Sequence edits in a minibinder against a C2 domain-containing protein

The target is a C2 domain-containing protein from Bilateria, possibly a single domain of it: MSLLCVRVKKAKLQGPPDKFNTYVTLKVQNVKSTTVAVRGDQPCWEQDFMFEISRLDLGLIVEVWNKGLIWDTLVGTVWIALKAIHQSDEEGPGEWSTLEAEVVMKHDEICGTKNPTPHKILLDTRFELPFALS

The starting minibinder is: MILFFEHRDGEIVTARVEEETEETVFLSFFDEDGNPLEEVEVPAEELREVLRSGGRHQLLRARGLSSDELARAELRLLSVEN

A model of the two together, with the target as the first chain:
């Protein structure tokens, strides 16, 4: 059991600011968490989420959605292998990731993304260290 | 075929089936007053699941015809008119 800590910080979206009212969903191990929606082409959410992880062979799925009246449209997706996430006691500045338009599937599971968009998101991901200093 | 939906916020929208293939269904959406909204491509199996659900809100996933963006809406089927 490990504690995955995710801070959804901000994004840089390509387009007119009034086009965007975006929120972020995080999915891992059949658990879903969602930020509030923020208007603009440089949304700043700065929201923290924590997930108990029992399987490291999975990934974290990060989706950015643009909220509409009836239809929300997918801005893009980031997939992060849980095995690639470092351990740290401390929040960091995060890393920018390119949002991609499509997911890659194997055996009905997402295992990656493809087709980069001009949109980027800043995420800080870490496993909490119960016994080590980062 | 015309499908009458309730959006999760209580608004009524309608969808007209424009074309159906084995794999996809093309839908035109309209608001309560008949004004055109989005046109979307929905996997045929997603629509079959909506028709089987019996009035529960379901997350209908689609791809926009003009934008090619993935889209989703939380809709509840109220009735079907042929």
């Amino acid at each position: 059991m490990s504690l995955l800590c995710v801070r959804v910080k901000k994004a840089k979206l390509q387009g007119p600011p009034d086009k965007f009212n975006t929120y972020v969903t995080l999915k891992v191990q059949n658990v879903k968490s969602t930020t509030v929606a923020v208007r603009g082409d440089q949304p700043c959410w700065e929201q923290d989420f924590m997930f108990e992880i029992s399987r490291l062979d999975l990934g974290l799925i990060v989706e950015v959605w643009n909220k509409g009246l009836i239809w929300d449209t997918l801005v893009g997706t980031v997939w992060i292998a849980l095995k690639a996430i470092h351990q740290s006691d401390e929040e960091g500045p995060g890393e920018w990731s390119t949002l991609e338009a499509e997911v890659v599937m194997k055996h009905d599971e997402i295992c990656g993304t493809k087709n980069p968009t001009p949109h980027k998101i800043l995420l800080d991901t870490r496993f909490e260290l119960p016994f080590a200093l980062s | 075929m015309i499908l009458f939906f309730e959006h999760r916020d209580g608004e009524i929208v309608t969808a007209r089936v424009e074309e159906e293939t084995e794999e996809t269904v093309f839908l035109s959406f309209f608001d309560e007053d008949g004004n055109p909204l989005e046109e979307v491509e929905v996997p045929a199996e997603e629509l079959r699941e909506v028709l089987r659900s019996g009035g529960r809100h379901q997350l209908l996933r689609a791809r926009g015809l003009s934008s090619d963006e993935l889209a989703r809406a939380e809709l509840r089927l109220l009735s079907v008119e042929n």

All structures and binding effects described here are computed, and none has been measured.

1. The first mutant combines H7L, L70Y and A73M. In the starting binder, H7 touches target I70, A73 touches target I70 and W71, and L70 lies against target L74, sharing a backbone hydrogen bond with it. Together the edits are expected to hurt greatly. The mutant cannot be placed reliably on the target. Larger side chains may crowd the interface, but no single edit can be blamed.

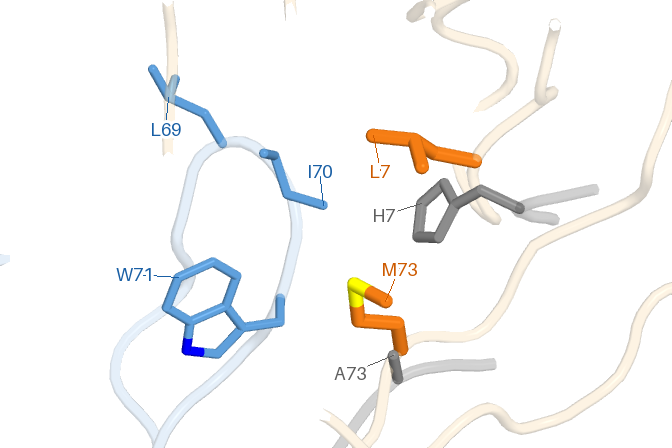
Binder edits A73M and H7L with target L69, I70 and W71, showing old side chains in gray, new ones in orange and target residues in blue. Here and below, any dashes link polar atoms that lie close in one sampled model; the text counts only contacts that most of the models share.

2. The starting design next receives V42I, E69A and L70P. Binder V42, on strand 4, has no lasting target contact; on strand 6, E69 hydrogen-bonds to target T73 and L70 pairs with target L74. This set is expected to help, and the mutant becomes the current lead. Binder I42 grazes target W71, A69 gives up the hydrogen bond and grazes target L74, and L65 now meets target W71. Binder P70 keeps the contact and backbone bond with target L74. Proline may steady this stretch of backbone, although its contribution is not isolated.

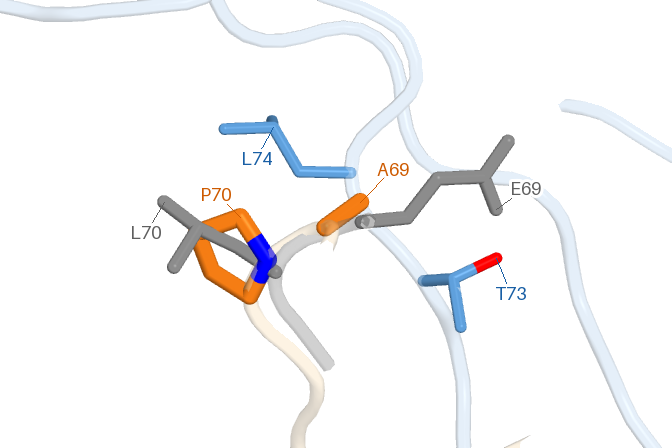
Binder edits L70P and E69A with target T73 and L74.

3. V40L lengthens a strand 4 side chain that rests against target W71. The edit is expected to hurt severely. Leucine still touches the tryptophan, so the contacts alone do not explain the loss; the shorter, beta-branched valine may suit the strand and the available space better.

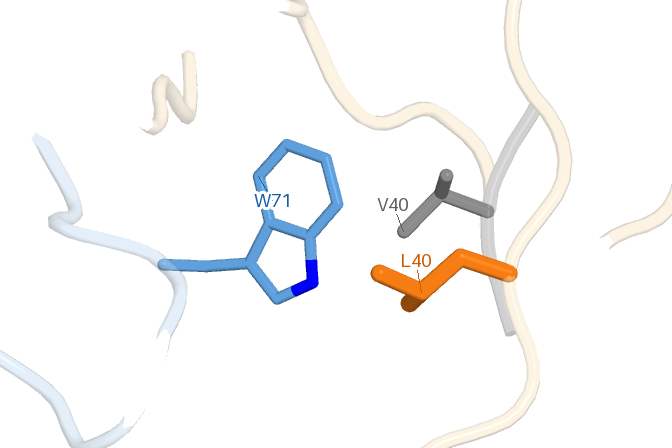
Binder edit V40L with target W71.

4. H7R, L65V and A73L are tried together. In the current lead, H7 touches target I70 and hydrogen-bonds to its backbone, loop residue L65 touches target W71, and A73 touches both. The combination is expected to hurt badly, and no dependable complex emerges. As in the first mutant, binder H7 is replaced and A73 enlarged, so either change could be responsible, as could L65V.

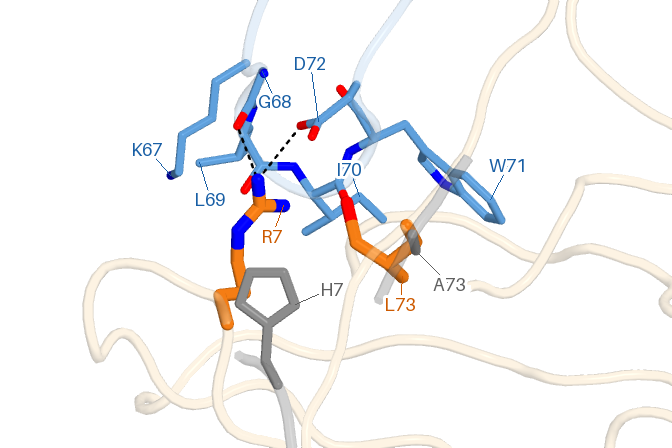
Binder edits H7R and A73L with target K67 through D72.

5. I42V and P70L restore two starting residues, accompanied by L65M. Binder I42 lightly touches target W71, L65 lies against it, and P70 pairs with target L74. These edits are expected to hurt. Binder V42 contacts target W71 and L70 adds target W65 while keeping the backbone bond, but M65 loses steady contact. Losing proline's rigidity or changing the loop may outweigh the added packing.

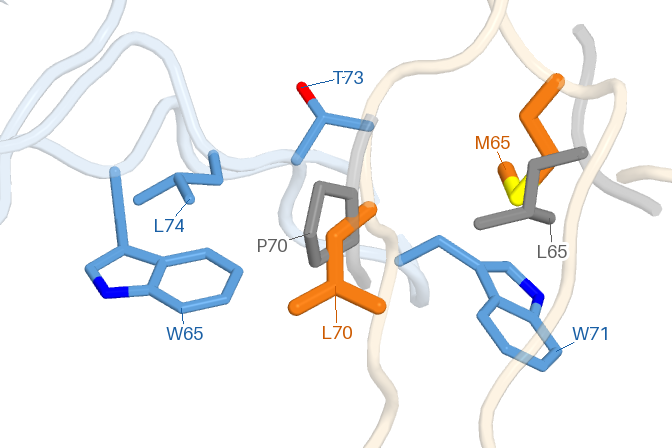
Binder edits P70L and L65M with target W65, W71, T73 and L74.

6. L60M alters a strand 5 residue that contacts target W71. It is expected to make little difference, and the current lead is kept. Methionine maintains the contact, although binder L65 no longer meets the ring. Either hydrophobic side chain appears adequate at position 60.

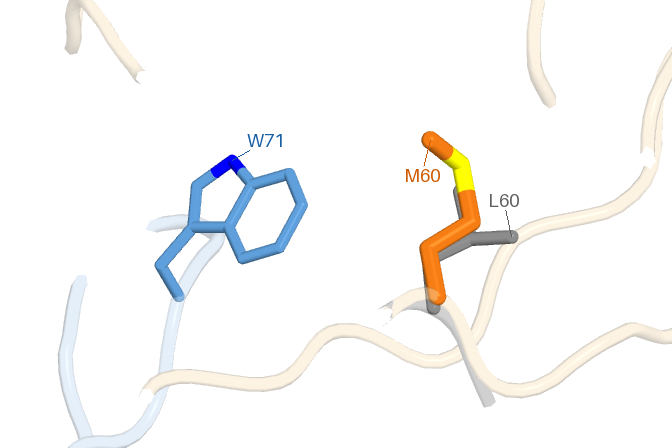
Binder edit L60M with target W71.

7. This mutant carries E38Y, A71K and R72W. Binder E38 touches target I70 and W71, while A71 skims target W65, W71, D72 and T73. Binder R72 hydrogen-bonds to target Y23, lies against target W65 and shares a backbone bond with target D72, close to the target's positive K27 and K32. The edits are expected to hurt greatly. The model finds no reliable placement, perhaps because the bulkier residues obstruct the approach; their effects cannot be separated.

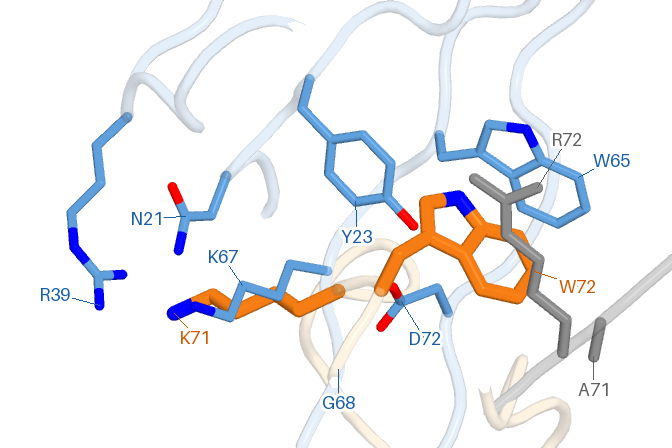
Binder edits R72W and A71K, laid onto the earlier design's pose, with target residues including Y23, W65, K67 and D72.

8. L37V shortens a strand 4 side chain that touches target I70. The expected effect is neutral, and the edit is not carried forward. Valine contacts both L69 and I70 of the target loop, suggesting that a smaller aliphatic residue serves about as well here.

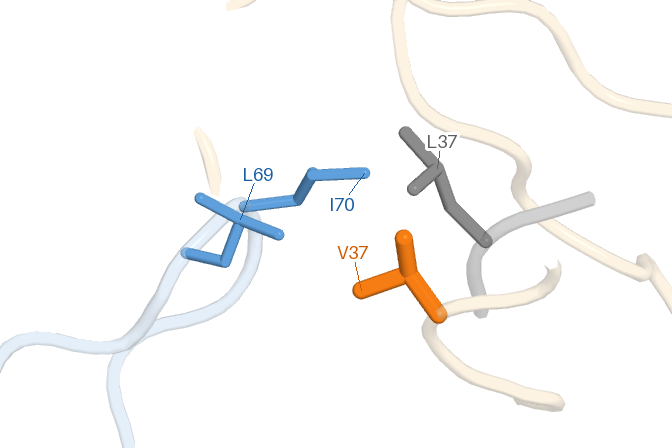
Binder edit L37V with target L69 and I70.

9. R72Y replaces the arginine that engages target Y23, W65 and D72, removing a positive charge near target K27 and K32. It is expected to hurt substantially. Tyrosine keeps both hydrogen bonds and lies against target W65 and D72, while binder L65 loses target W71. These contacts do not readily explain so large a loss; arginine's reach, flexibility or cation–π attraction to target W65 may matter.

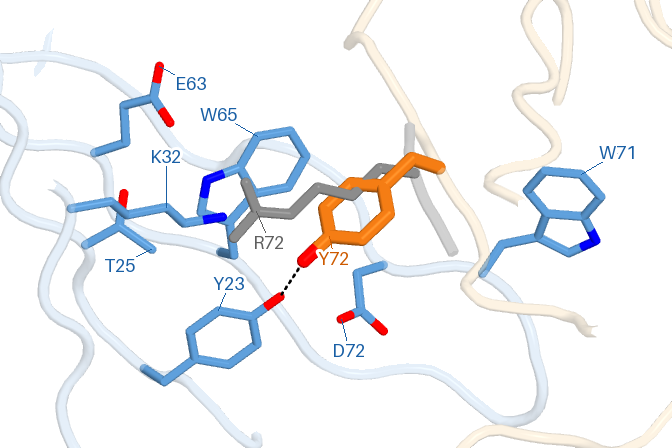
Binder edit R72Y with target residues including Y23, K32, W65 and D72.

10. L59W enlarges a strand 5 residue with no persistent target contact. This edit is expected to hurt. Tryptophan also fails to engage the target, and binder L65 loses its contact with target W71. The effect is probably indirect, perhaps through the binder's own fold.

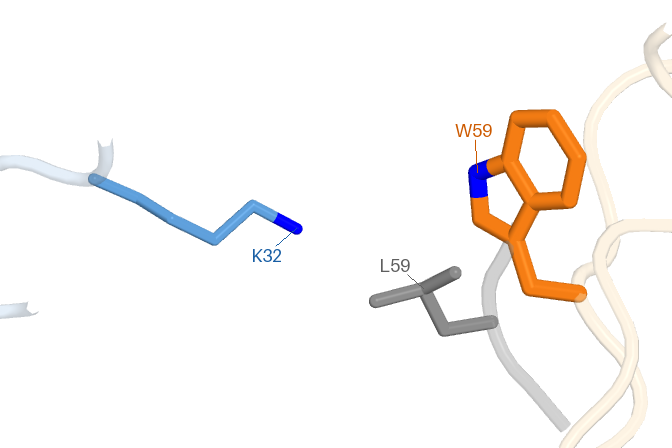
Binder edit L59W with target K32.

11. F29Y adds a hydroxyl to a strand 3 ring that contacts target I70 and W71. The addition is expected to hurt severely, and the binder's position on the target becomes uncertain. A plausible cause is that this nonpolar site offers the hydroxyl neither room nor a hydrogen-bond partner.

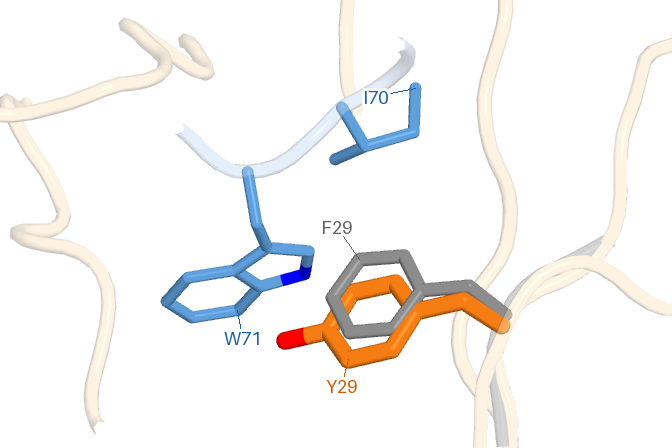
Binder edit F29Y, laid onto the earlier design's pose, with target I70 and W71.

12. A62F puts an aromatic ring on strand 5, where alanine touches target W71. The change is expected to hurt. Phenylalanine still meets the tryptophan, but binder E38 and L65 no longer do, and binder H7 loses its hydrogen bond to the backbone of target I70. The extra bulk may displace the tryptophan and its adjoining loop.

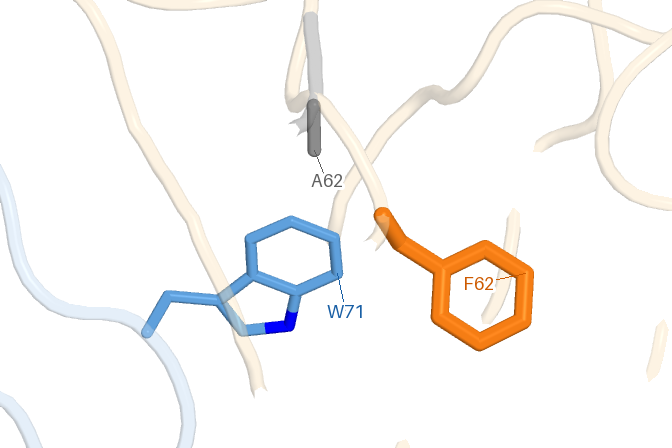
Binder edit A62F with target W71.

13. A62G removes the same alanine's methyl group from beside target W71. This is expected to help, and the mutant becomes the current lead. Glycine only brushes the tryptophan, while binder A71 now rests against it and binder L65 no longer does. Binder R8 loses both a salt bridge to target D72 and its proximity to the like-charged target K67. Given the result with phenylalanine, the freed space may let target W71 settle more comfortably.

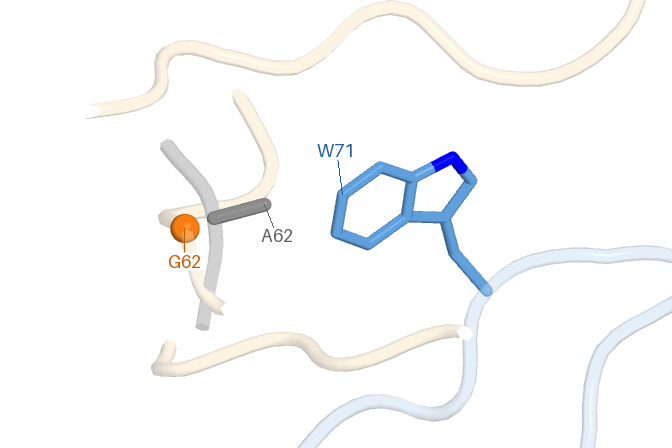
Binder edit A62G with target W71.

14. A73F, made on the new lead, enlarges a strand 6 residue that touches target I70 and W71. It is expected to hurt greatly, leaving no trustworthy model of the complex. This isolated edit suggests that position 73 has little spare room, consistent with the earlier mutants containing methionine or leucine there.

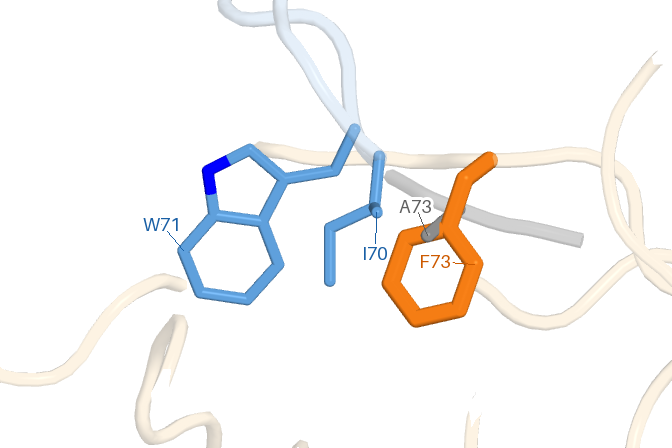
Binder edit A73F with target I70 and W71.

15. R72F substitutes a nonpolar ring for the arginine contacting target Y23, W65 and D72. The substitution is expected to hurt badly. Phenylalanine retains target W65 and the backbone bond to target D72, but cannot hydrogen-bond to target Y23. Binder R8 returns to target D72 and K67, and binder A71 gains target T73. Since tyrosine kept the Y23 bond and also fared poorly, arginine probably supplies more than that bond.

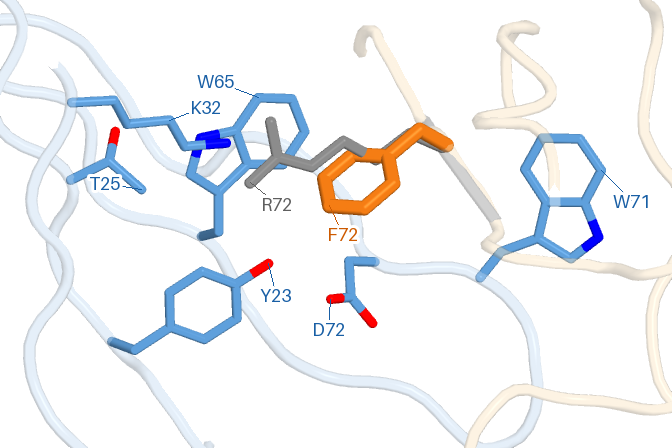
Binder edit R72F with target residues including Y23, W65 and D72.

16. E38L, V40W and P70F come together. Binder E38 and V40 both touch target W71, and P70 pairs with target L74. The trio is expected to hurt severely, and the mutant has no well-defined docking position. Crowding by binder W40 would fit the V40L result, although either other edit may contribute.

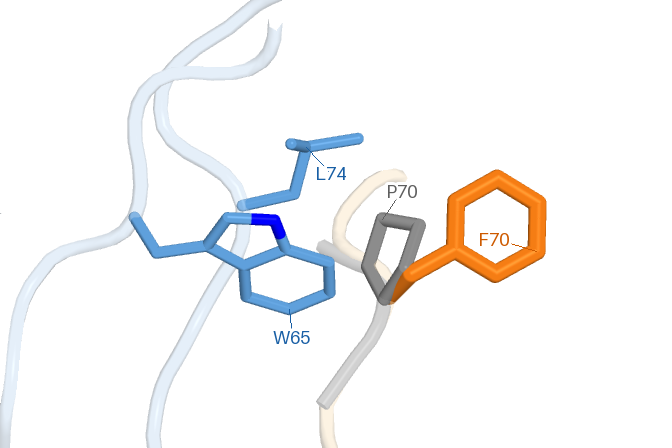
Binder edit P70F with target W65 and L74.

17. Another mutant joins L37Y, V40A and R72Y. Binder L37 grazes target L69 and I70, V40 touches target W71, and R72 engages target Y23, W65 and D72. These edits are expected to hurt greatly. Binder Y37 lies more fully against the loop, A40 still meets the tryptophan, Y72 keeps both hydrogen bonds, and R8 regains its salt bridge. The contacts offer no clear cause, but R72Y was damaging alone and may be enough.

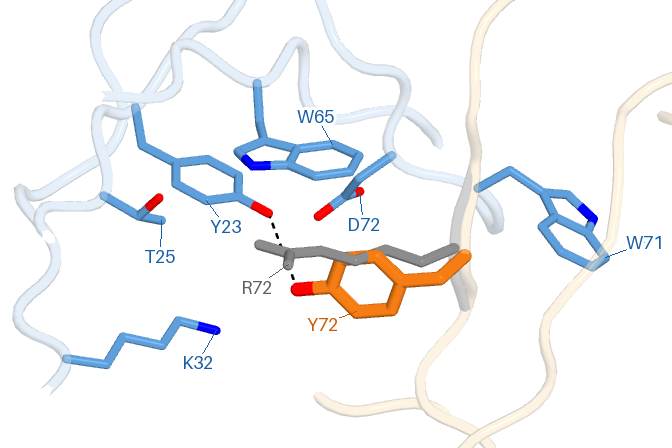
Binder edit R72Y with target residues including Y23, W65 and D72.

18. R72E, A73F and N82D are combined. Binder R72 contacts target Y23, W65 and D72 near target K27 and K32, A73 touches target I70 and W71, and terminal N82 has no stable contact. The set is expected to hurt substantially, with no convincing bound arrangement. Because A73F alone does the same, the mutant says little about reversing the charge near the lysines.

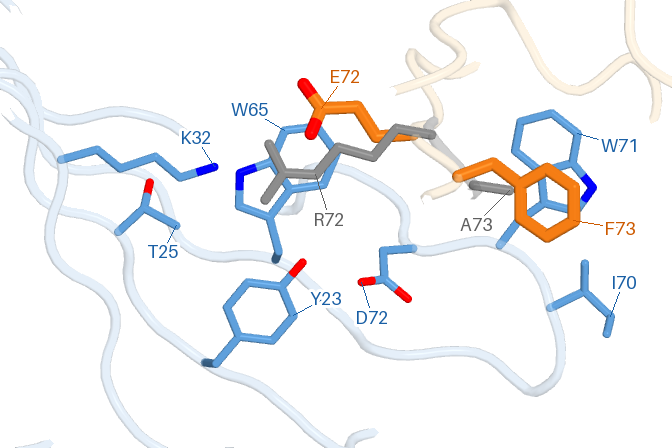
Binder edits R72E and A73F with target residues including Y23, K32, W65, I70 and W71.

19. E11W, V40W and R72L are applied together. Binder E11, on strand 2, skims target L69 and I70, V40 touches target W71, and R72 engages target Y23, W65 and D72. The edits are expected to hurt badly. The binder shifts, and none of the new residues holds a target contact. Binder H7 and V13 lose target I70, and binder A71 loses target W71. Bulk at position 40 and loss of the arginine are both plausible causes.

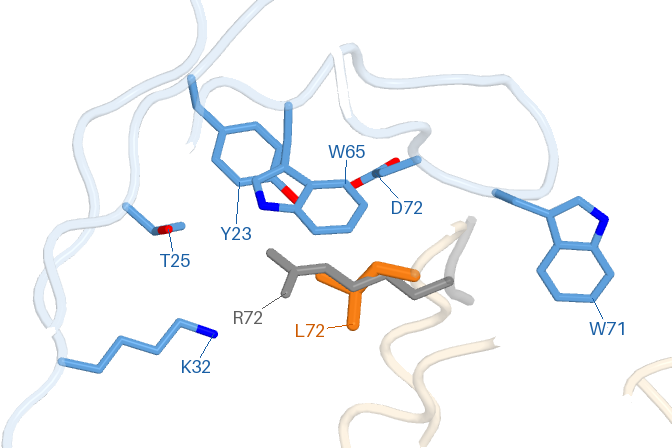
Binder edit R72L with target residues including Y23, W65 and D72.

The best design overall is mutant 13, whose accumulated edits, V42I, A62G, E69A and L70P, are expected to help greatly relative to the start. Its sequence is: MILFFEHRDGEIVTARVEEETEETVFLSFFDEDGNPLEEVEIPAEELREVLRSGGRHQLLRGRGLSSDAPARAELRLLSVEN

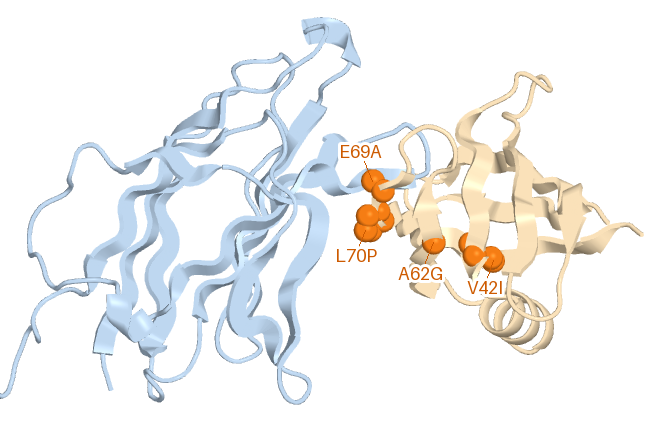
The final complex, with the target in pale blue, the binder in pale orange and side chains that differ from the start as orange spheres.

The predictions favor a binder that fits closely around target I70 and W71. Binder H7 and V13 meet the isoleucine; E38, V40, I42, L60 and A71 surround the tryptophan; and F29 and A73 touch both. The preferred residues are phenylalanine at 29, valine at 40, glycine at 62 and alanine at 73, while valine at 37 and methionine at 60 are tolerated alternatives. Along strand 6, binder P70 and R72 make backbone hydrogen bonds to target L74 and D72. Proline at 70 is favored, though only on evidence from combined edits. Arginine at 72, which also engages target Y23 and W65, is preferred despite the nearby target lysines.

The predictions argue against a hydroxyl on binder F29, an aromatic replacement for binder R72, and added bulk at binder positions 40, 59, 62 or 73. Leaving room for the target's own large side chains appears more useful than enlarging those of the binder.